The target, bacterial large ribosomal subunit protein uL18, poses a mixed chemical problem at this site. A strand edge offers backbone hydrogen bonds, aliphatic side chains beside it offer nonpolar surface, and lysines and arginine around the rim call for polar partners. An antibody Fv has to accommodate all of these at once.

Target sequence: MNEIKHTISRRRARAAKTKARSLLSRTRPRLIVHRSNRHIYAQLVGGDGKILAVADSSKLKGSDPIEVSQQVGRAVAKLALEKKISEVVFDRKHYKYHGRVKAIAEGARAEGLRF

Starting Fv: VH: QVQLPESGPRLVKPSETLSLTCSVSGESITNKQYSWTWIRQHPGKGLEWIGNIYYKGDTDYSPSLKTRLTISIDTSKNQFYLRLNSATAADTAVYYCARLLNLGQSVISIDGDMAVWGQGTTVTVSS VL: DIVMTQSPLSLPVTPGEPASISCRSSQSGLDSDGPTFLDWYLQKPGQSPQLLIYLDTGRASGVPDRFSGSGSGTYFTLKISRVEAEDVGVYYCMQELGDLSTFGQGTKVEIK

The two are predicted to dock like this:
Amino acid sequence: MNEIKHTISRRRARAAKTKARSLLSRTRPRLIVHRSNRHIYAQLVGGDGKILAVADSSKLKGSDPIEVSQQVGRAVAKLALEKKISEVVFDRKHYKYHGRVKAIAEGARAEGLRF
Amino acid sequence: QVQLPESGPRLVKPSETLSLTCSVSGESITNKQYSWTWIRQHPGKGLEWIGNIYYKGDTDYSPSLKTRLTISIDTSKNQFYLRLNSATAADTAVYYCARLLNLGQSVISIDGDMAVWGQGTTVTVSS
Amino acid sequence: DIVMTQSPLSLPVTPGEPASISCRSSQSGLDSDGPTFLDWYLQKPGQSPQLLIYLDTGRASGVPDRFSGSGSGTYFTLKISRVEAEDVGVYYCMQELGDLSTFGQGTKVEIK
Repeated sequence: MNEIKHTISRRRARAAKTKARSLLSRTRPRLIVHRSNRHIYAQLVGGDGKILAVADSSKLKGSDPIEVSQQVGRAVAKLALEKKISEVVFDRKHYKYHGRVKAIAEGARAEGLRF
Repeated sequence: QVQLPESGPRLVKPSETLSLTCSVSGESITNKQYSWTWIRQHPGKGLEWIGNIYYKGDTDYSPSLKTRLTISIDTSKNQFYLRLNSATAADTAVYYCARLLNLGQSVISIDGDMAVWGQGTTVTVSS
Repeated sequence: DIVMTQSPLSLPVTPGEPASISCRSSQSGLDSDGPTFLDWYLQKPGQSPQLLIYLDTGRASGVPDRFSGSGSGTYFTLKISRVEAEDVGVYYCMQELGDLSTFGQGTKVEIK
């Protein structure tokens, strides 16, 4: 799910301030996190809006949600680096930076992705 | 450039087997990032998914066609095939093959064209 | 089996105006908490279908930015911000859930 389409109405209250920052980072690829009760996944989106990679926890083996989330982060970061993308904007949407969301970020950084 | 021409008989008699070939050029059919797909379109109607085959030979079939349907792959010829047994007039359609993403993977890398379709071949089932 | 229902089935449009097509999955209450894999295709008269939008929101190569996809769960929308004459044809949504794929019945877009 593309965060841009979901957040348009929720972000208008902050639009002026966020728009200025968004324009400065518009050409950088984005690492977008999606979380539900059962799943977490990450999308790598290029500056042109194309989806370049997806990593999805539902197909990974493991019983520890944090460990599985780290694997998601590592997998999508490995693909980013293979595509010569070493730096991204991390987009956690409305999720707090902790738990599974933090684990994705830590896994991606451990693989060498900067953000 | 990847191309997926369809070939096979254009006229099939009722109760006989409808058989088509998709010849893949410009890429190896063994690429695990993709599914190799059959879709059809009845006259004046919309698109209907028939089934997928993957590089190792695994298949997914439309439940409505499953009992009559076989999709197979020949990696040495870089081809995959459709067999639909016991054809009826209701099987008259344009048949497409396509390369789509293999969404069964936990990690999907998307490079270049997401979906590639053949030009389609019309098959008529009649006496 | 999953049924994808498109609305409207026929959409007469005036060039320059916006257009919107919806697609709804029949498997309400089924697992919607994973990633959504809904695609939009355009079949122009006499052509094979061409991909417009993939994975809900990604634009395929060469697709103008006047096309956008949105939605989640069981309800999805394709929007054309300003219709052009070249946009006529039949639009299909397609969704893959588990090991099954299903097309919507199509929306015919034509200039009125």

All structures and binding changes here are computed predictions, not measurements. HC and LC mark the antibody's heavy and light chains, each numbered sequentially.

At the start, CDR-H3 pairs with the strand: the backbones of HC Ser106, Ile108 and Ile110 hydrogen-bond to those of target Asp56, Val54 and Leu52. CDR-L1 lies against target Arg38 and Tyr41, while LC Tyr54 and Leu55 cover target Ile51. Each candidate is built on and compared with the template, the best design so far.

### Candidate 1: HC 109 and LC 33

The mutant combines HC Ser109 to Ile with LC Asp33 to Pro; predicted binding is diminished. In the template, the serine hydrogen-bonds to target Lys83 and the aspartate forms a salt bridge with target Arg38. Neither new side chain can supply those interactions, a plausible cost. However, the candidate cannot be placed reliably, and neither replacement can be singled out. The starting design remains the template.

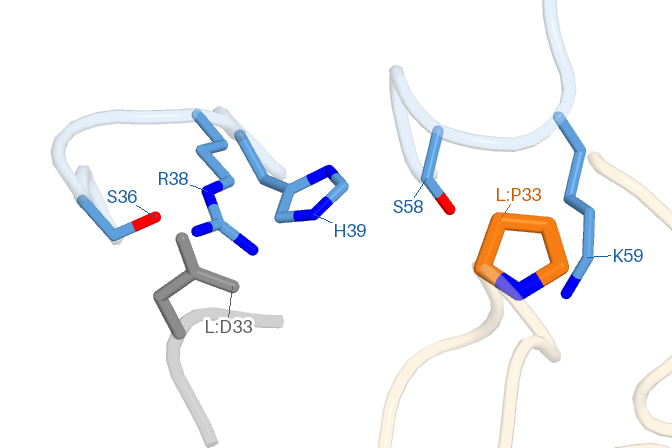
LC Asp33 to Pro, overlaid on the earlier pose near target Ser36 and Arg38, with the old side chain gray, the new one orange and target residues blue. These views use one predicted model apiece and draw its polar contacts as dashes; some don't hold up in repeat predictions, and the text doesn't count them.

### Candidate 2: LC 57

Predicted affinity after LC Thr57 to Ile is improved. The threonine in CDR-L2 has no consistent partner, whereas isoleucine grazes target Ile32, Gln43, Val45, Gly49 and Ile51. This patch is largely aliphatic, so exchanging a hydroxyl for hydrocarbon probably suits it, even with such light contact. LC Ile57 joins the template.

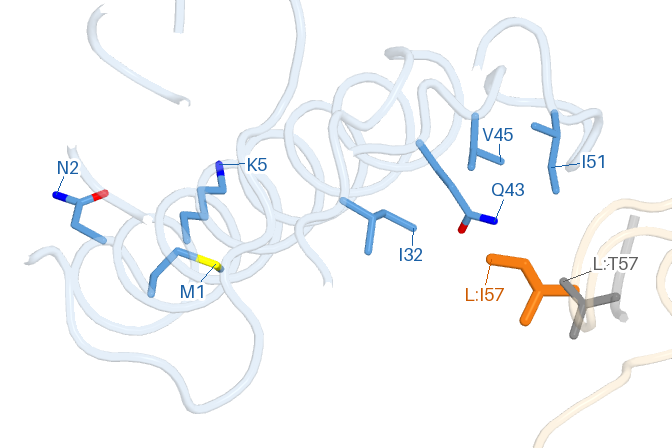
LC Thr57 to Ile, with target Ile32, Gln43, Val45 and Ile51.

### Candidate 3: HC 106

This candidate tries HC Ser106 to Ala; modelled binding rises. The backbone hydrogen bond to target Asp56 persists, and packing extends from target Lys59 to include Leu60. The serine hydroxyl has no evident bonding partner on the target, so a plain methyl may sit more comfortably against the carbon chains of these residues. The alanine is carried forward.

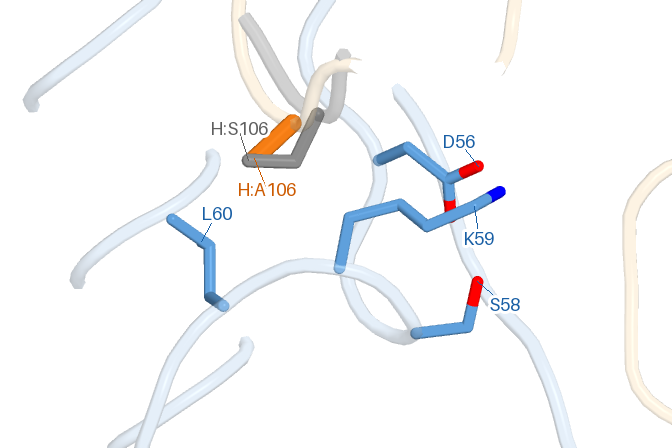
HC Ser106 to Ala, with target Asp56, Lys59 and Leu60.

### Candidate 4: HC 104

In the mutant HC Gly104 to Arg, predicted binding is enhanced. Both residues only brush target Lys59, so the contacts do not explain the gain. Replacing a flexible glycine might steady CDR-H3, but that is conjecture. The template takes up the arginine.

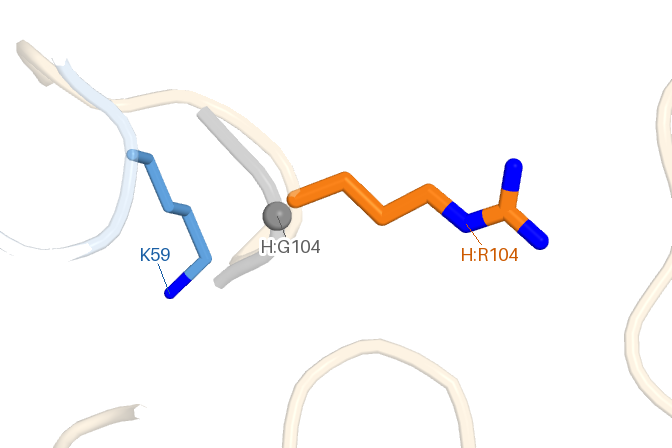
HC Gly104 to Arg, with target Lys59.

### Candidate 5: LC 34 and LC 99

Computed affinity after LC Gly34 to Ser and LC Asp99 to Asn is improved. The glycine in CDR-L1 skims target His39, and serine extends that light contact to target Ser58 and Lys59. Nearby, the LC Asp31 backbone gains a hydrogen bond to target Arg38, and LC Pro35 settles against target His39. LC position 99, in CDR-L3, has no lasting contact in either form. CDR-L1 may be better seated, but the credit cannot be divided, and both replacements are kept.

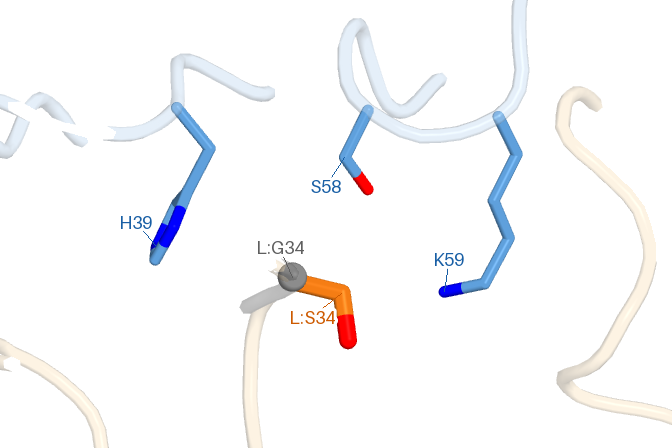
LC Gly34 to Ser, with target His39, Ser58 and Lys59.

### Candidate 6: HC 106 and LC 34

With HC Ala106 to Ser and LC Ser34 to Gly tried together, modelled binding drops. HC position 106 keeps its contacts, but LC position 34 no longer reaches target Lys59, and the HC Leu103 backbone loses its hydrogen bond to that lysine. The result agrees with the earlier preference for alanine, so it does not establish a separate contribution from LC Ser34. Neither reversion is retained.

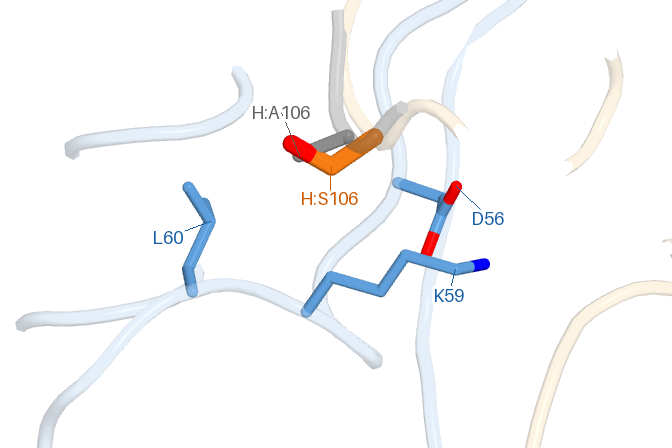
HC Ala106 to Ser, with target Asp56, Lys59 and Leu60.

### Candidate 7: LC 58

The mutant carries LC Gly58 to Phe; predicted binding is diminished. Glycine lies lightly against target Gly49 and Ile51, while the ring packs against target Gln43, Val45 and Ile51. Meanwhile, hydrogen bonds disappear between LC Tyr54 and target Ile51, LC Leu55 and target Gln43, and LC Arg59 and target Asp48. Making room for the ring seems to cost the neighbours more than the packing returns. Glycine stays.

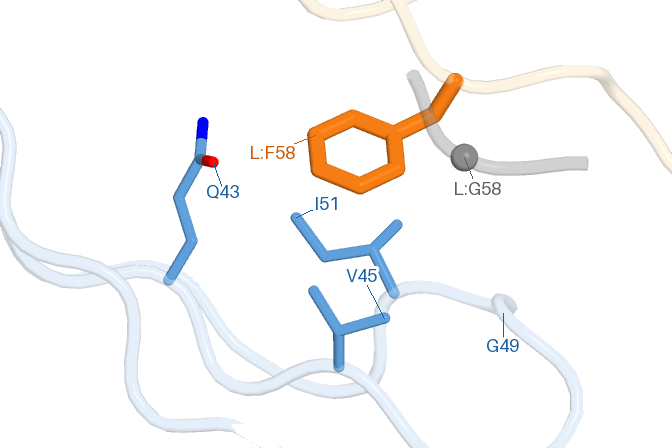
LC Gly58 to Phe, with target Gln43, Val45, Gly49 and Ile51.

### Candidate 8: HC 110

Expected affinity after HC Ile110 to Tyr is sharply reduced. Tyrosine preserves the backbone bonds to target Leu52 and Lys83, and spreads the packing from target Ile51 and Leu52 onto Ala53 and Val54. The contacts alone do not account for the loss; a broad ring with a polar tip may fit this aliphatic strand poorly. The template keeps isoleucine.

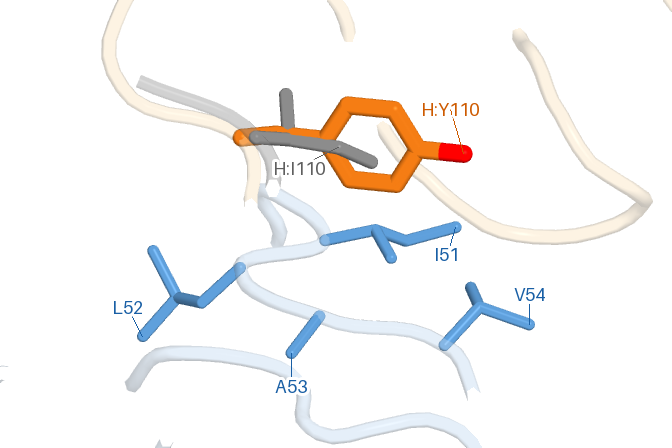
HC Ile110 to Tyr, with target Ile51, Leu52, Ala53 and Val54.

### Candidate 9: LC 34

When LC Ser34 to His is tried, modelled binding drops. Histidine makes the same glancing contacts as serine, with target His39, Ser58 and Lys59, leaving no obvious cause. A compact side chain may simply suit this part of the loop better. Serine remains.

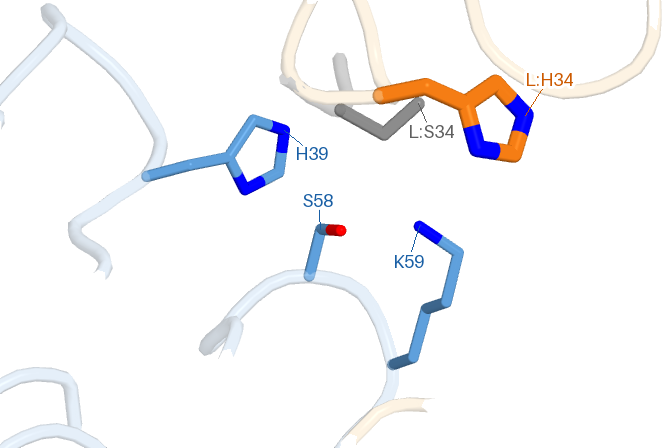
LC Ser34 to His, with target His39, Ser58 and Lys59.

### Candidate 10: LC 34 and LC 54

The mutant pairs LC Ser34 to Trp with LC Tyr54 to Trp; predicted binding is greatly diminished. LC Trp34 grazes target His39 and Lys59 but misses Ser58. In the framework, LC Trp54 still rests on target Ile51, yet lacks the hydrogen bond that tyrosine makes to its backbone. The missing bond and the extra bulk could each contribute, and both replacements are discarded.

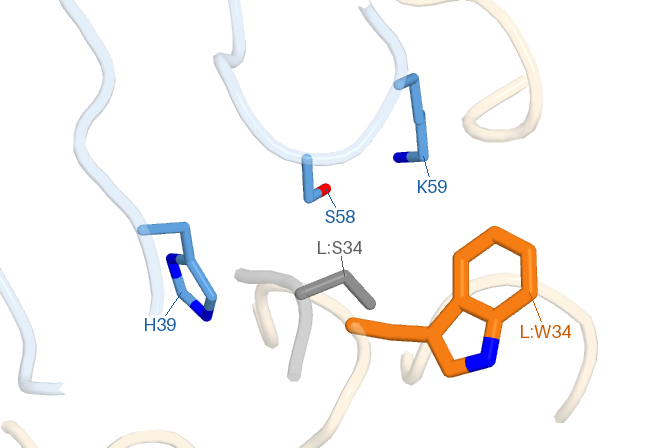
LC Ser34 to Trp, with target His39, Ser58 and Lys59.

### Candidate 11: HC 108

Predicted affinity after HC Ile108 to Arg is much reduced. The isoleucine sits in the middle of the strand pairing, bonded through its backbone to target Val54. No dependable bound arrangement emerges for arginine, so its contacts are unknown. A long, positively charged side chain plausibly conflicts with a nonpolar strand flanked by lysines. The template is unchanged.

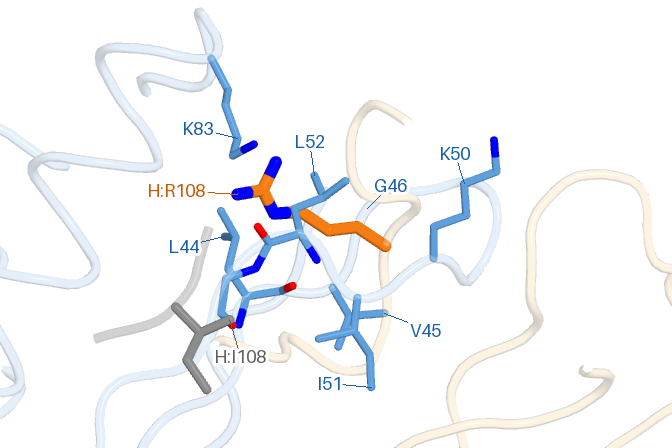
HC Ile108 to Arg, overlaid on the earlier pose, with target Lys50, Ile51, Leu52 and Lys83.

### Candidate 12: LC 58

This candidate tries LC Gly58 to Thr; modelled binding drops steeply. Faint contact with target Gly49 and Ile51 gives way to faint contact with Val45. LC Leu55 and Arg59 lose their hydrogen bonds to target Gln43 and Asp48. LC Asp31 also loses its bond to target Arg38, although LC Asp33 gains packing there. A branched residue may disturb a loop shape that glycine permits. Glycine is retained.

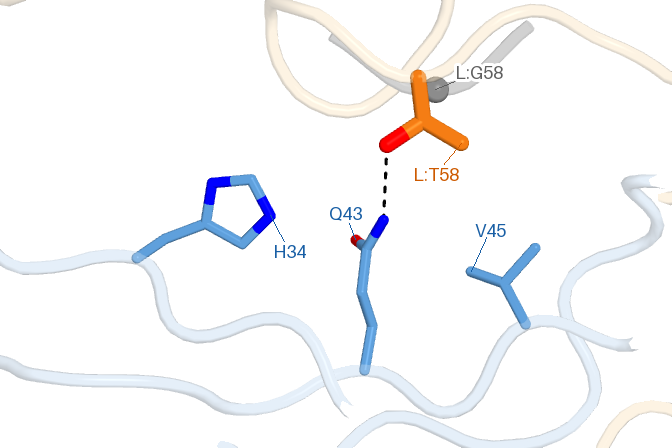
LC Gly58 to Thr, with the old binder overlaid on the new pose near target His34, Gln43 and Val45.

### Candidate 13: LC 29 and LC 58

In the mutant with LC Gly29 to Ser and LC Gly58 to Met, predicted binding is strongly diminished. LC position 29 gives up its marginal contact with target His39, while methionine lies against target His34, Tyr41 and Gln43. LC Pro35 trades target His39 for Lys59, and HC Val107 picks up target Ala55, but LC Asp31 and Tyr54 lose their hydrogen bonds. This fits a preference for glycine at LC 58, though LC Ser29 may share the cost. Neither is kept.

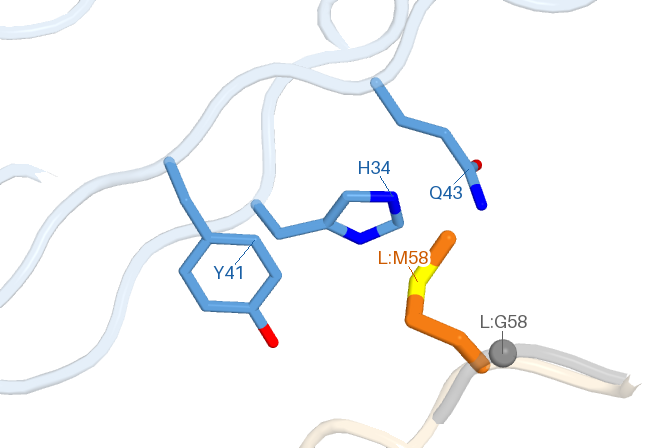
LC Gly58 to Met, with the old binder overlaid on the new pose near target His34, Tyr41 and Gln43.

### Candidate 14: LC 54

Computed affinity after LC Tyr54 to Asn is greatly reduced. The shorter residue loses both the packing and the hydrogen bond at target Ile51, and the antibody shifts. LC Asp33 gains bonds to target Ser36 and Asn37 but forfeits its salt bridge with Arg38, and the backbone bonds from LC Asp31 to target Arg38 and HC Ile110 to target Lys83 vanish. The tyrosine appears to help position both chains, and it stays.

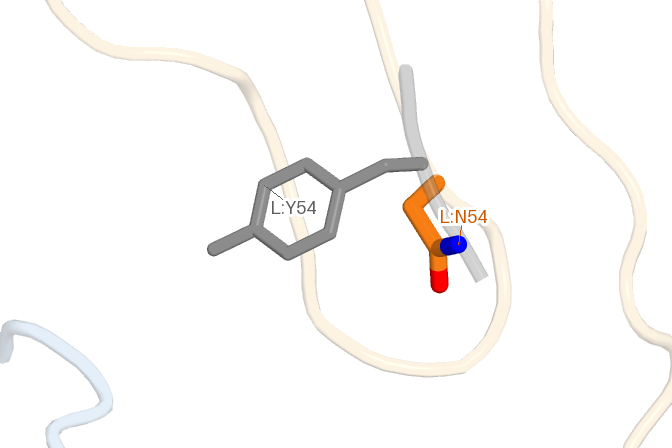
LC Tyr54 to Asn, with the old binder overlaid on the new pose and no target residue near enough to draw.

### Candidate 15: HC 108

When HC Ile108 to Val is tried, modelled binding drops. The backbone bond to target Val54 survives, and LC Leu30 even gains packing against target Ser36, so the contacts leave the decline unexplained. Together with the arginine result, it suggests that both the size and the nonpolar character of isoleucine matter. Isoleucine remains.

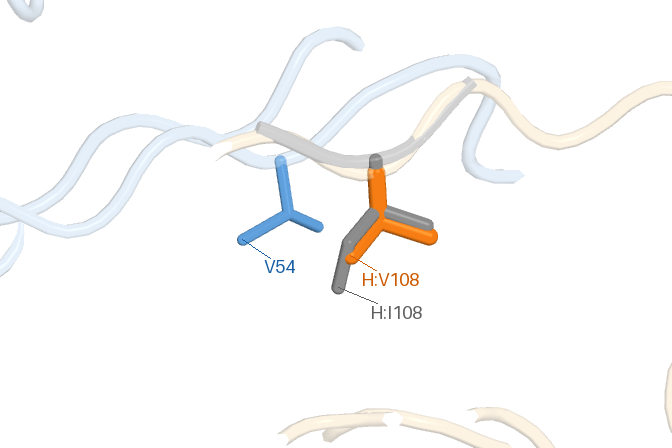
HC Ile108 to Val, with target Val54.

### Candidate 16: HC 106 and LC 57

The mutant combines HC Ala106 to Thr with LC Ile57 to Thr; predicted binding is sharply diminished. HC Thr106 still meets target Lys59 and Leu60 but loses the backbone bond to Asp56, and HC Val107 leaves target Ala75. LC Thr57 brushes only target Ile51, while its neighbours lose bonds to target Gln43 and Asp48. Both loops seem to loosen, with neither replacement isolated as the cause. The template stands.

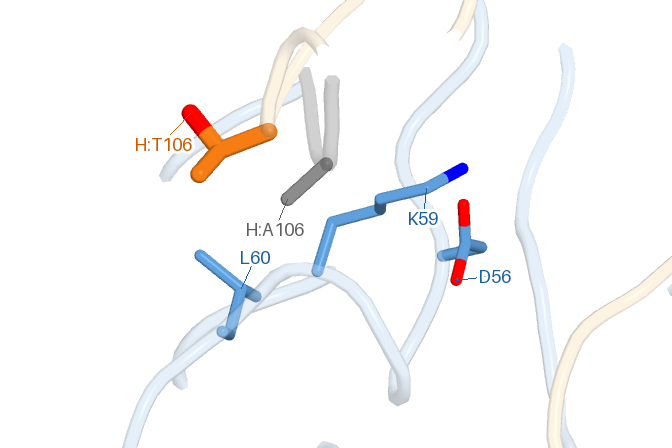
HC Ala106 to Thr, with target Asp56, Lys59 and Leu60.

### Candidate 17: LC 57

Expected affinity after LC Ile57 to Leu is reduced. Leucine presses more closely on target Ile32, Val45 and Ile51, but no longer reaches Gln43 or Gly49, and LC Asp31 loses its bond to target Arg38. Because these side chains are isomers, branching probably matters here as well as hydrophobicity. Isoleucine is kept.

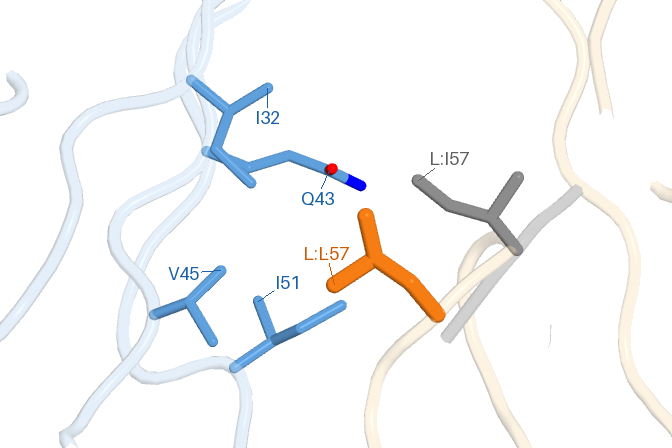
LC Ile57 to Leu, with target Ile32, Gln43, Val45 and Ile51.

### The resulting design

Candidate 5 is the best overall, with predicted binding far better than at the start. It carries HC Gly104 to Arg, HC Ser106 to Ala, LC Gly34 to Ser, LC Thr57 to Ile and LC Asp99 to Asn.

Final Fv: VH: QVQLPESGPRLVKPSETLSLTCSVSGESITNKQYSWTWIRQHPGKGLEWIGNIYYKGDTDYSPSLKTRLTISIDTSKNQFYLRLNSATAADTAVYYCARLLNLRQAVISIDGDMAVWGQGTTVTVSS VL: DIVMTQSPLSLPVTPGEPASISCRSSQSGLDSDSPTFLDWYLQKPGQSPQLLIYLDIGRASGVPDRFSGSGSGTYFTLKISRVEAEDVGVYYCMQELGNLSTFGQGTKVEIK

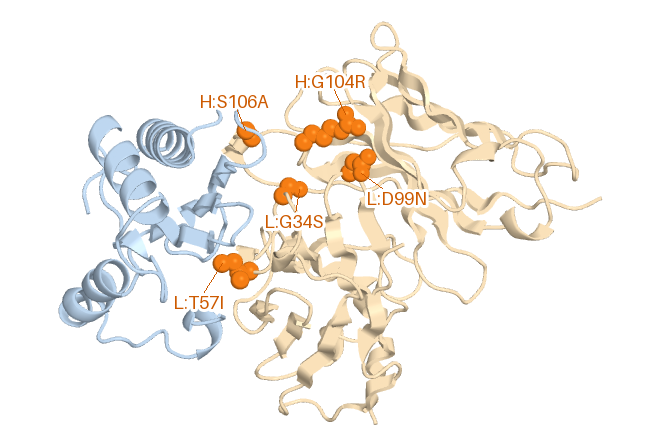
The final complex, with the target pale blue, the binder pale orange and side chains that differ from the start as orange spheres.

### What this target wants

The predictions favor a CDR-H3 paired with the target strand, with a small alanine at HC 106 and isoleucines at HC 108 and 110. HC Val107 covers target Ala75 and Leu79, while HC Ser109 and Asp111 give target Lys83 polar partners. Arginine is preferred to glycine at HC 104, for no clear structural reason.

On the light chain, they favor tyrosine at LC 54, which both covers and hydrogen-bonds target Ile51, isoleucine at LC 57 beside the aliphatic patch, and glycine at LC 58. The best design also keeps acidic LC Asp33 opposite target Arg38 and a small serine at LC 34.

They disfavor arginine or valine at HC 108, tyrosine at HC 110, histidine at LC 34, asparagine at LC 54, and every side chain tried at LC 58. Added packing alone is a poor guide here: the predictions favor side chains that fit while leaving the surrounding hydrogen bonds intact.